Client: The target is a Roadblock/LAMTOR2 domain-containing protein from a Thermoprotei archaeon: MSSRYDQMKETLLKLIKDNPHIDFAEIVSTDGLPIISSIDSPEEESKIAAMAAAISGVAERFATELKKGKIDQVSLFADNGGVIIVSITPEAYLAVTFTAGAKLGLILHDINMTRRKLSEFMS

The starting nanobody, numbered sequentially along its chain, is: DVQLVESGGGVVQPGGSLRLSCVASGYDDSVLLFGWYRQAPGKEREKVAHILYPRGGYYADSAKGRFTISRDESKNTVYLQMNSLRPEDTAAYYCRALFFDNLVFYWGQGTLVTVSS

Backbone model:
Amino acid sequence: MSSRYDQMKETLLKLIKDNPHIDFAEIVSTDGLPIISSIDSPEEESKIAAMAAAISGVAERFATELKKGKIDQVSLFADNGGVIIVSITPEAYLAVTFTAGAKLGLILHDINMTRRKLSEFMS
Amino acid sequence: DVQLVESGGGVVQPGGSLRLSCVASGYDDSVLLFGWYRQAPGKEREKVAHILYPRGGYYADSAKGRFTISRDESKNTVYLQMNSLRPEDTAAYYCRALFFDNLVFYWGQGTLVTVSS
């Protein structure tokens, strides 16, 4: 049992605790596998991971076709909130969902701090 | 350096069994996910099964009920027990691992499984 797994999961949980508009966070692979999640629902984790990877894959192809380079971030804004997906490594993303009324600057700040914290557990 | 070393492939008759093994080295106690993939001639590589800490195994439909993925955390080793083998299971089988240390996937070199009379 890895203490680093626990530390990374706690980092995701702290992101949610520290921002009342953030309701879900998950580290997912680029091929759609749920790696570490803020929840313990295997069906929901897998569903969200698959969707995050699909959206990011299309975004990557779009950026490549338009000669814009590699995707760092994908953002979705909908009636009741949104989803932000950021790259952690070439093969892993951090997917974060948030409720309506969130201040985007604060969400992005907290996501970036979380990305940096996660990298501390990596060599 | 990270290395994945596979073993256990071979030739077997339909209905037979094989057990594949893959040992991960380079980091101690740090594999979050092991997976087994296969690639038959002329086909794209497909997932067979994966096992993700701290959960049990997840299987492709073609493997359910016949294959069992398991891991020995003390040896950083993943196994694929393959039972009731069929000719369509003939493929190169690849071990895949995601290391906690960098969240990067690594692949083994593959081991060949041939199911024929």
């Amino acid at each position: 049992m890895s203490s680093r797994y626990d530390q990374m999961k706690e980092t995701l949980l702290k992101l949610i605790k520290d921002n009342p508009h953030i309701d879900f966070a998950e580290i997912v692979s680029t091929d759609g596998l749920p790696i570490i999640s803020s929840i313990d629902s295997p069906e929901e984790e897998s569903k969200i991971a698959a969707m995050a990877a699909a959206i990011s894959g299309v975004a990557e192809r779009f950026a490549t076709e338009l000669k814009k380079g590699k995707i760092d971030q994908v953002s979705l804004f909908a009636d009741n909130g949104g989803v932000i997906i950021v790259s952690i490594t070439p093969e892993a993303y951090l997917a974060v969902t948030f409720t309506a009324g969130a201040k985007l600057g604060l969400i992005l700040h907290d996501i970036n701090m979380t990305r940096r914290k996660l990298s501390e557990f990596m060599s | 350096d990270v290395q994945l070393v596979e073993s256990g492939g071979g030739v077997v008759q339909p209905g037979g069994s094989l057990r594949l093994s893959c040992v991960a080295s380079g980091y101690d106690d740090s594999v979050l996910l092991f997976g087994w993939y296969r690639q038959a001639p002329g086909k794209e590589r497909e997932k067979v099964a994966h096992i993700l800490y701290p959960r049990g195994g997840y299987y492709a439909d073609s493997a359910k009920g016949r294959f069992t993925i398991s891991r020995d955390e003390s040896k950083n080793t993943v196994y694929l027990q393959m039972n009731s083998l069929r000719p369509e299971d003939t493929a190169a089988y690849y071990c895949r691992a995601l290391f906690f240390d960098n969240l990067v996937f690594y692949w083994g070199q593959g081991t060949l499984v041939t199911v024929s009379s």

Consultant: All structures and binding effects here are computational predictions, with no experimental measurements behind them.

Client: What does F105->W do in the binder's CDR3?

Consultant: It is expected to hurt. F105 lies against target S29 and E91 and hydrogen-bonds to E91 through the backbone. With tryptophan, no reliable binding pose emerges, perhaps because the larger ring fits poorly.

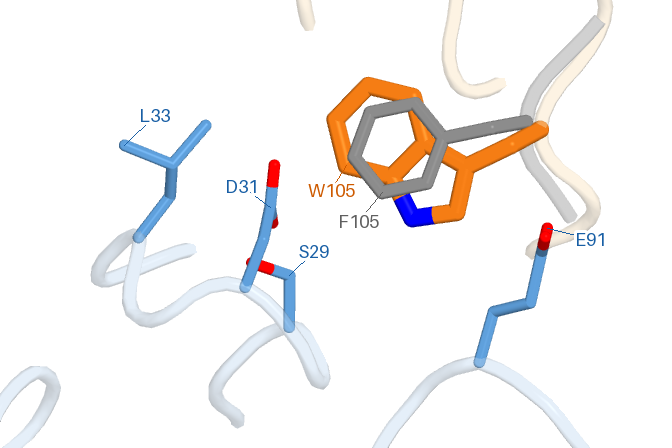
F105->W on the parent's pose near target S29 and E91, with the old side chain gray, the new one orange and target residues blue. Throughout, dashed lines are the polar contacts of just the one model drawn; a bond that most other predictions lack is treated as absent in the text.

Client: And S30->K, in CDR1?

Consultant: Predicted affinity decreases. Binder S30 only grazes target R4, and the lysine variant cannot be placed with confidence. A positive charge so near that arginine may be unwelcome.

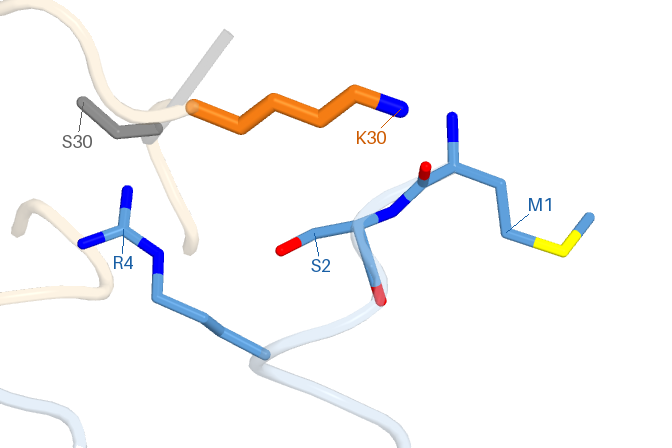
S30->K on the parent's pose, near target S2 and R4.

Client: How does P54->L fare in CDR2?

Consultant: It is inferior by the score. The binder's proline rests on target Y5, while leucine leaves the pose uncertain. The longer side chain could crowd the tyrosine or reshape the loop.

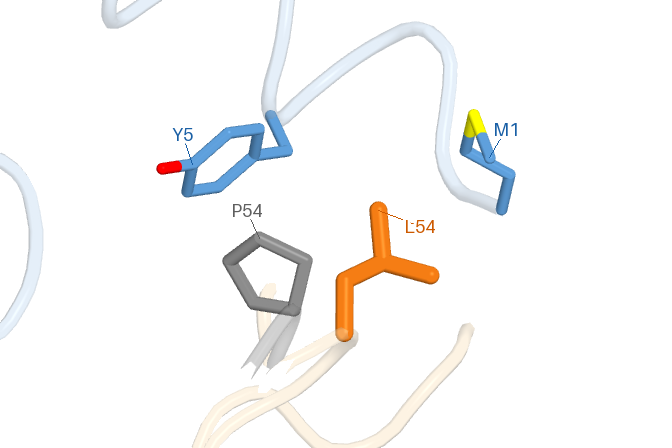
P54->L on the parent's pose, beside target M1 and Y5.

Client: What about R55->T/V104->L, in CDR2 and CDR3?

Consultant: The pair is expected to hurt. Binder R55 forms a salt bridge with target E45, and V104 just brushes target E91. The variant has no dependable pose. Threonine cannot replace the bridge, but either swap could be responsible.

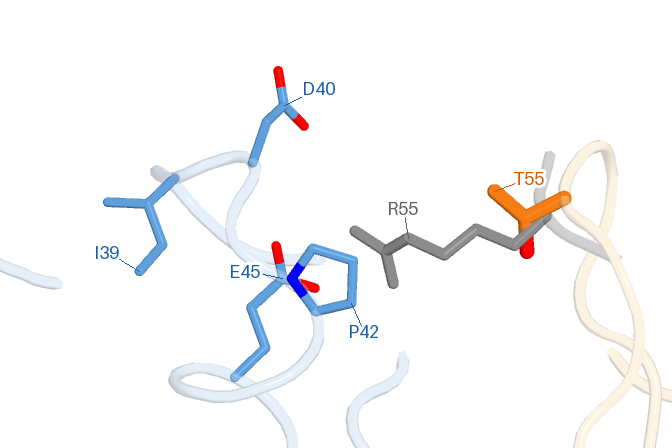
R55->T on the parent's pose, near target D40, P42 and E45.

Client: Next is F100->N, in CDR3.

Consultant: Predicted affinity falls. F100 covers R4, Y5 and M8 on a target helix, and with asparagine the placement becomes unreliable. A polar amide probably makes a poor partner for this largely nonpolar surface.

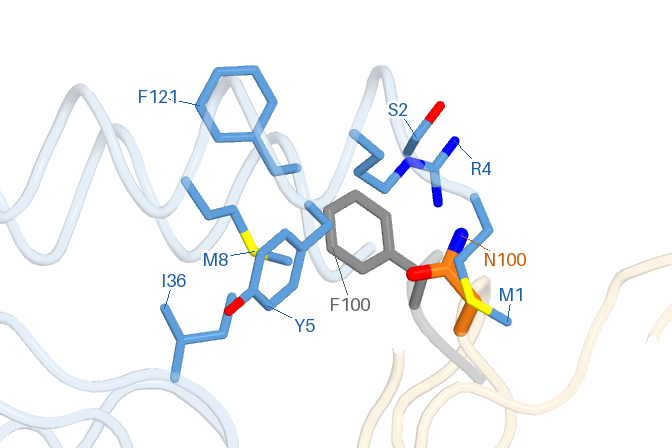
F100->N beside target R4, Y5 and M8.

Client: What happens with V104->R?

Consultant: Predicted affinity increases, and this variant becomes the parent. Where valine hardly reaches target E91, arginine forms a salt bridge with it and lies against target P90. Its long stem and positive tip appear well matched to this acidic loop.

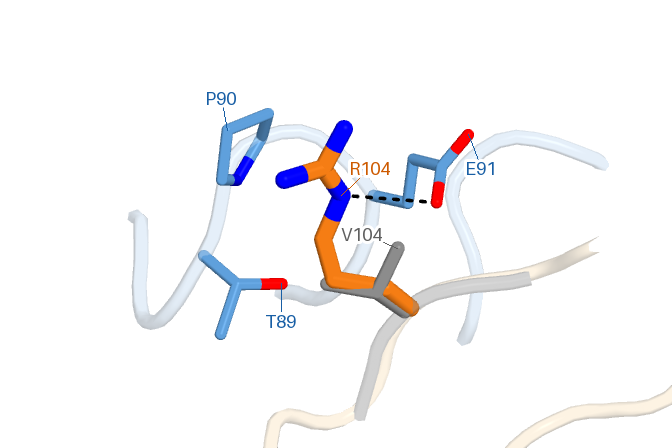
V104->R beside target P90 and E91.

Client: How about Y53->F/R55->Y, both in CDR2?

Consultant: That is far inferior by the score. In the parent, Y53 contacts target M1, S2 and Y5, while R55 bridges to target D40 and E45 and leans on P42. No trustworthy pose remains. Losing the charge is a plausible cause, though Y53 loses its hydroxyl at the same time.

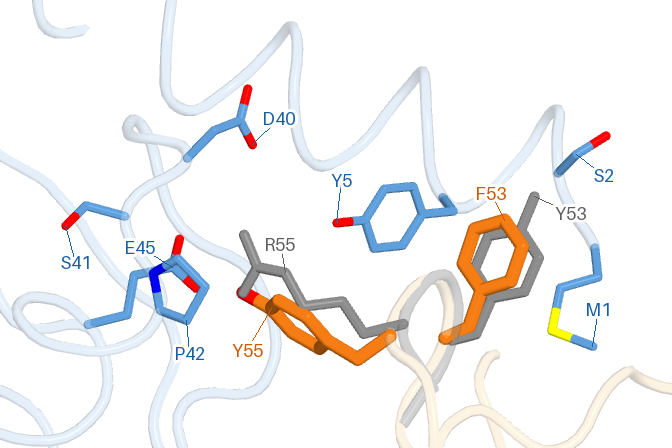
Y53->F/R55->Y on the parent's pose, near target S2, Y5, D40 and E45.

Client: And D29->V/P54->W, across CDR1 and CDR2?

Consultant: Together they are expected to hurt badly. Binder D29 sits at the fringe of target M1 and R4, and P54 touches target Y5. The variant's pose is unresolved. Removing an acid near R4 and adding bulk near Y5 could each contribute.

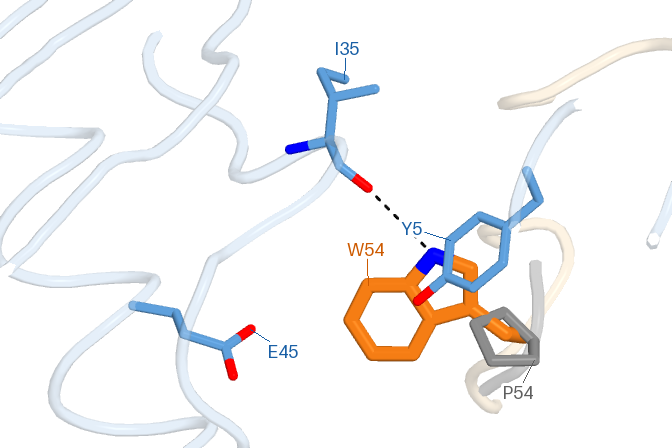
P54->W near target Y5, I35 and E45.

Client: What does F105->L give?

Consultant: A decrease in predicted affinity. Leucine keeps the position hydrophobic, yet gives no convincing pose. The flat phenyl ring may fit against target S29 and E91 in a way that a branched chain cannot.

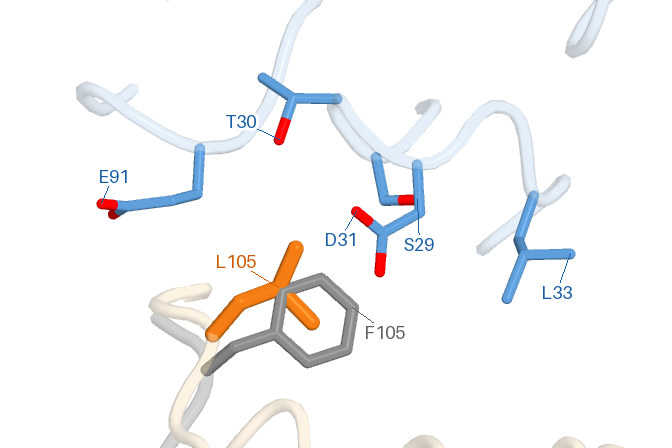
F105->L near target S29, D31 and E91.

Client: What about L33->I, in the binder's CDR1?

Consultant: Predicted affinity rises sharply, so this is the new parent. In the previous one, the binder's leucine only skims the target's own L33, whereas isoleucine packs against it. Binder L32 also gains target M1, L52 gains P34, and F100 trades Y5 for F121. Branching closer to the backbone may seat the whole binding face better.

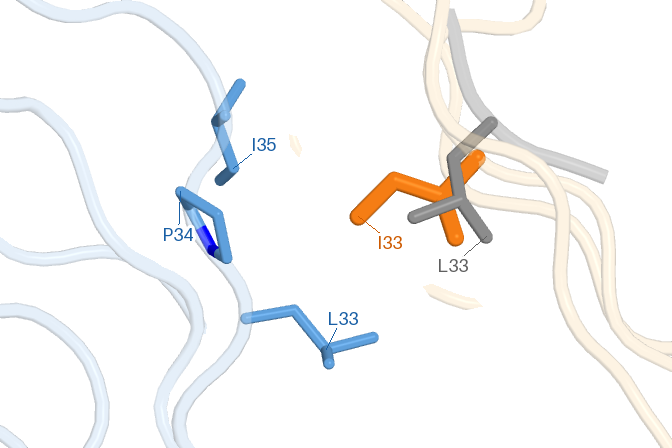
Binder L33->I beside target L33, P34 and I35.

Client: And next door, L32->V?

Consultant: It is much inferior by the score. Binder L32 reaches target M1 and Y5, but the shorter valine touches I35 instead. Binder D28 and D29 gain salt bridges to target R4, yet D29 loses its hydrogen bond to the M1 backbone, and F100 loses target M8 and F121. In this parent, the new charge pairs apparently do not make up for the lost packing.

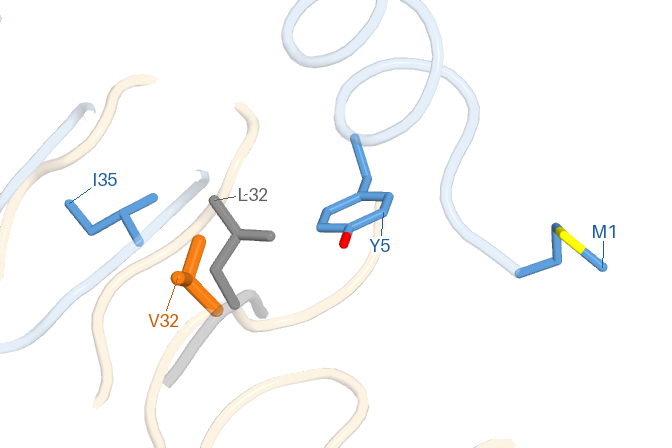
L32->V near target M1, Y5 and I35.

Client: How does F105->M do?

Consultant: Predicted affinity drops steeply. F105 now contacts target D31 as well as S29 and E91, and flexible methionine yields no reliable pose. Taken with tryptophan and leucine, this suggests that the site wants the phenyl ring's particular size and shape.

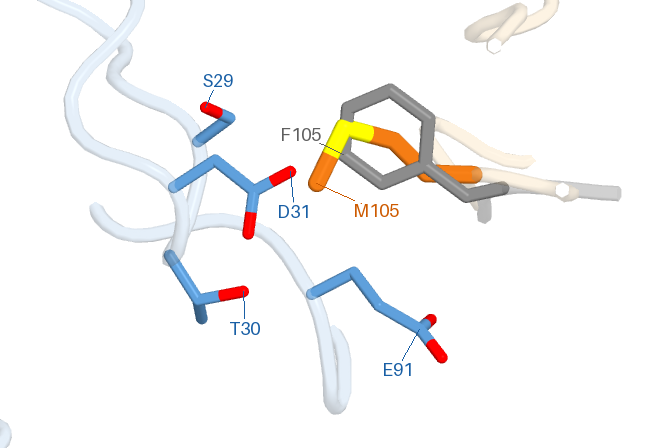
F105->M near target S29, D31 and E91.

Client: What comes of P54->G/F100->V?

Consultant: The pair is superior by the score and becomes the parent. Glycine gives up proline's contact with target Y5, while V100 keeps target R4 and M8 but loses F121. Binder L32 and Y53 let go of target M1. Binder D29 moves from M1 to target S2, packing and hydrogen-bonding there, and also bonds to the R4 backbone. Smaller residues may let CDR1 settle against the start of the helix, but neither swap can be credited alone.

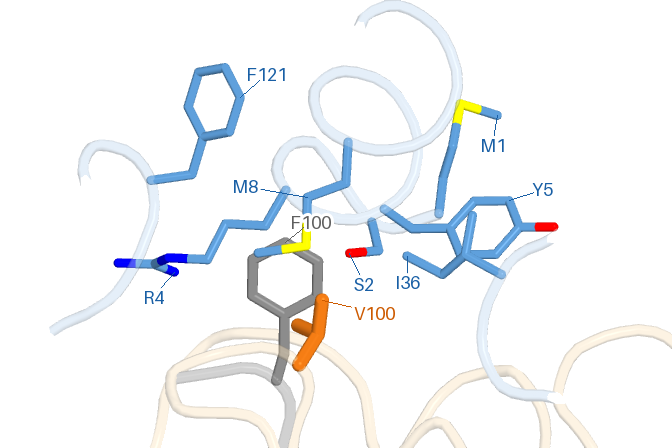
F100->V near target R4, M8 and F121.

Client: What about H50->V, in CDR2?

Consultant: Predicted affinity is essentially unchanged, and the parent stays. Histidine and valine both touch target L33, so the ring seems dispensable as long as that contact survives.

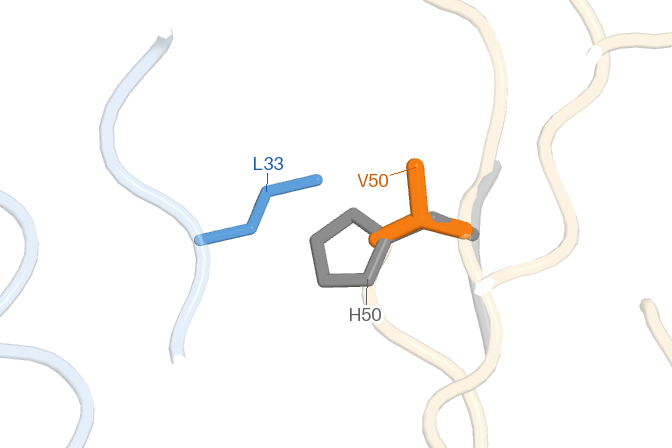
H50->V beside target L33.

Client: And H50->T?

Consultant: That one is expected to hurt. Threonine holds no stable contact with the target. It is about valine's size, but has a hydroxyl in place of a methyl, which probably suits target L33 less well.

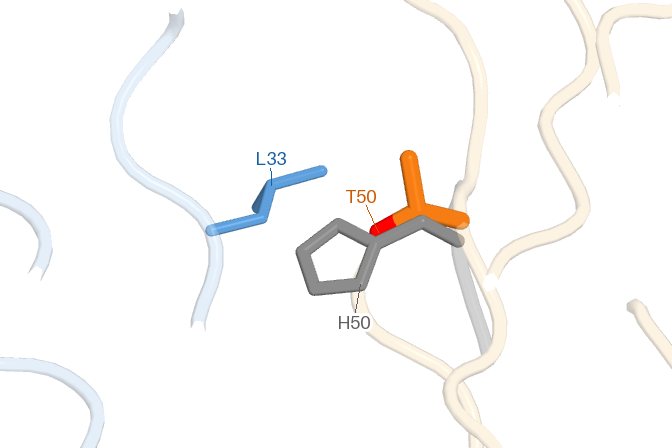
H50->T near target L33.

Client: How does V100->L compare?

Consultant: It is inferior by the score. Leucine keeps target R4 and M8 and adds Y5, but binder D29 loses its packing on target S2 and its bond to the R4 backbone. The extra length may gain one contact by displacing more useful ones.

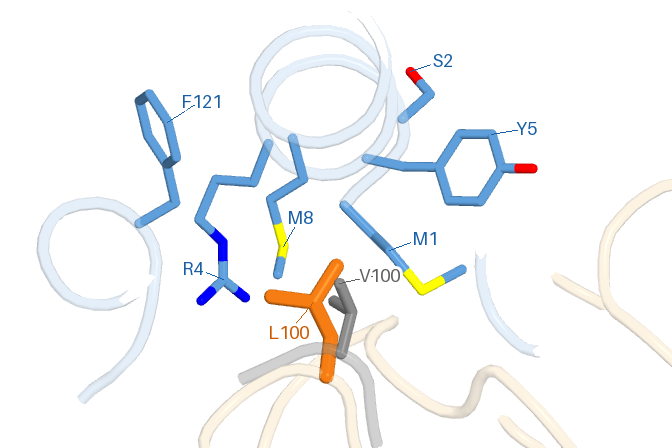
V100->L beside target R4, Y5 and M8.

Client: What does L103->V do in CDR3?

Consultant: Predicted affinity decreases greatly. Binder L103 nestles against target A92 and M122, with a backbone hydrogen bond to T89. With valine the pose is in doubt. It may be too short to fill that space, or its branching may disturb the backbone bond.

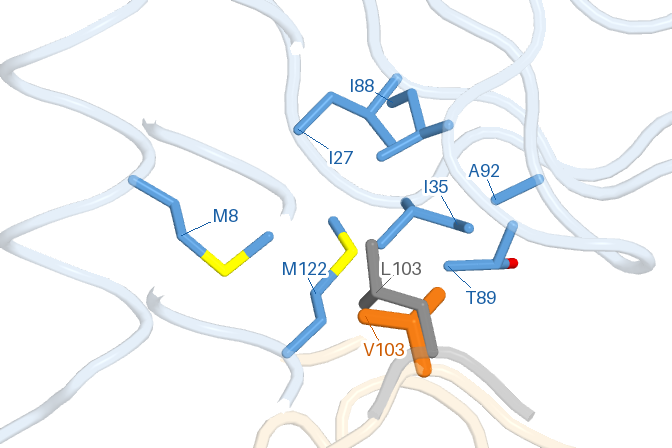
L103->V near target T89, A92 and M122.

Client: And D29->N/L32->V, both in CDR1?

Consultant: The pair is about level with the parent by the score and is not carried forward. N29 gives up the salt bridge to target R4, instead touching M1 and bonding backbone to backbone with S2. V32 keeps target Y5 and I35 but loses I36. Binder Y27 gains a hydrogen bond to the target S123 backbone, D101 adds packing on R4, and Y53 exchanges its S2 bond for contact with M1. These shifts may cancel out. Since both the parent and the accompanying swap differ, it is unclear what makes V32 tolerable here.

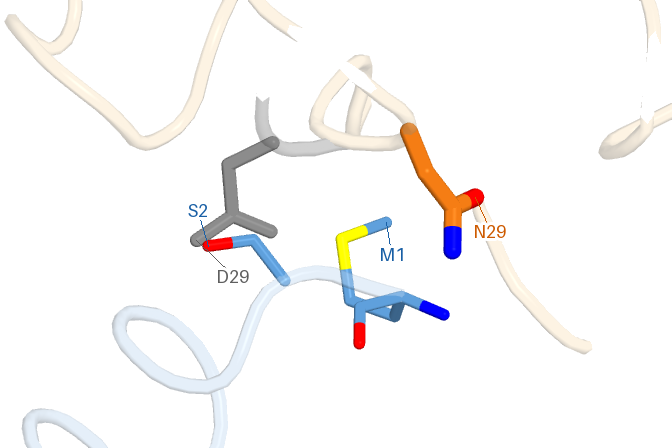
D29->N near target M1 and S2, with the parent laid onto the new pose.

Client: Which design is best overall?

Consultant: The one carrying L33->I/P54->G/F100->V/V104->R. It is far superior to the start by the score, and its interface is predicted with confidence. Its sequence is: DVQLVESGGGVVQPGGSLRLSCVASGYDDSVLIFGWYRQAPGKEREKVAHILYGRGGYYADSAKGRFTISRDESKNTVYLQMNSLRPEDTAAYYCRALFVDNLRFYWGQGTLVTVSS

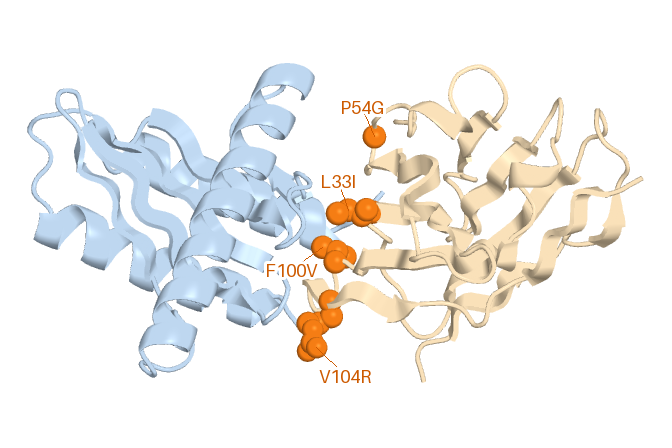
The whole final complex, with the target pale blue, the binder pale orange and side chains that differ from the start as orange spheres.

Client: So what does this target want from a binder?

Consultant: The predictions favor closely fitted nonpolar packing, flanked by complementary charges. Target L33, P34, I35 and I36 are covered by binder L32, I33, L52 and L98, with histidine or valine at 50. In CDR3, they favor L103 against target A92 and M122, F105 against S29 and E91, and a compact hydrophobic residue at 100 against R4 and M8, with valine arriving alongside glycine at 54.

Around that core, binder arginines meet the target's acids: R55 with D40 and E45, R96 with D31, and R104 with E91. Binder D29 and D101 pair with target R4. Of these, only R104 has its predicted benefit isolated by a single swap.

The predictions argue against replacing F105, shortening L103, or putting lysine at 30, threonine at 50, asparagine or leucine at 100, or a bulky side chain at 54. Shortening L32 is risky and depends on context, and both pairs that remove R55 lower predicted affinity.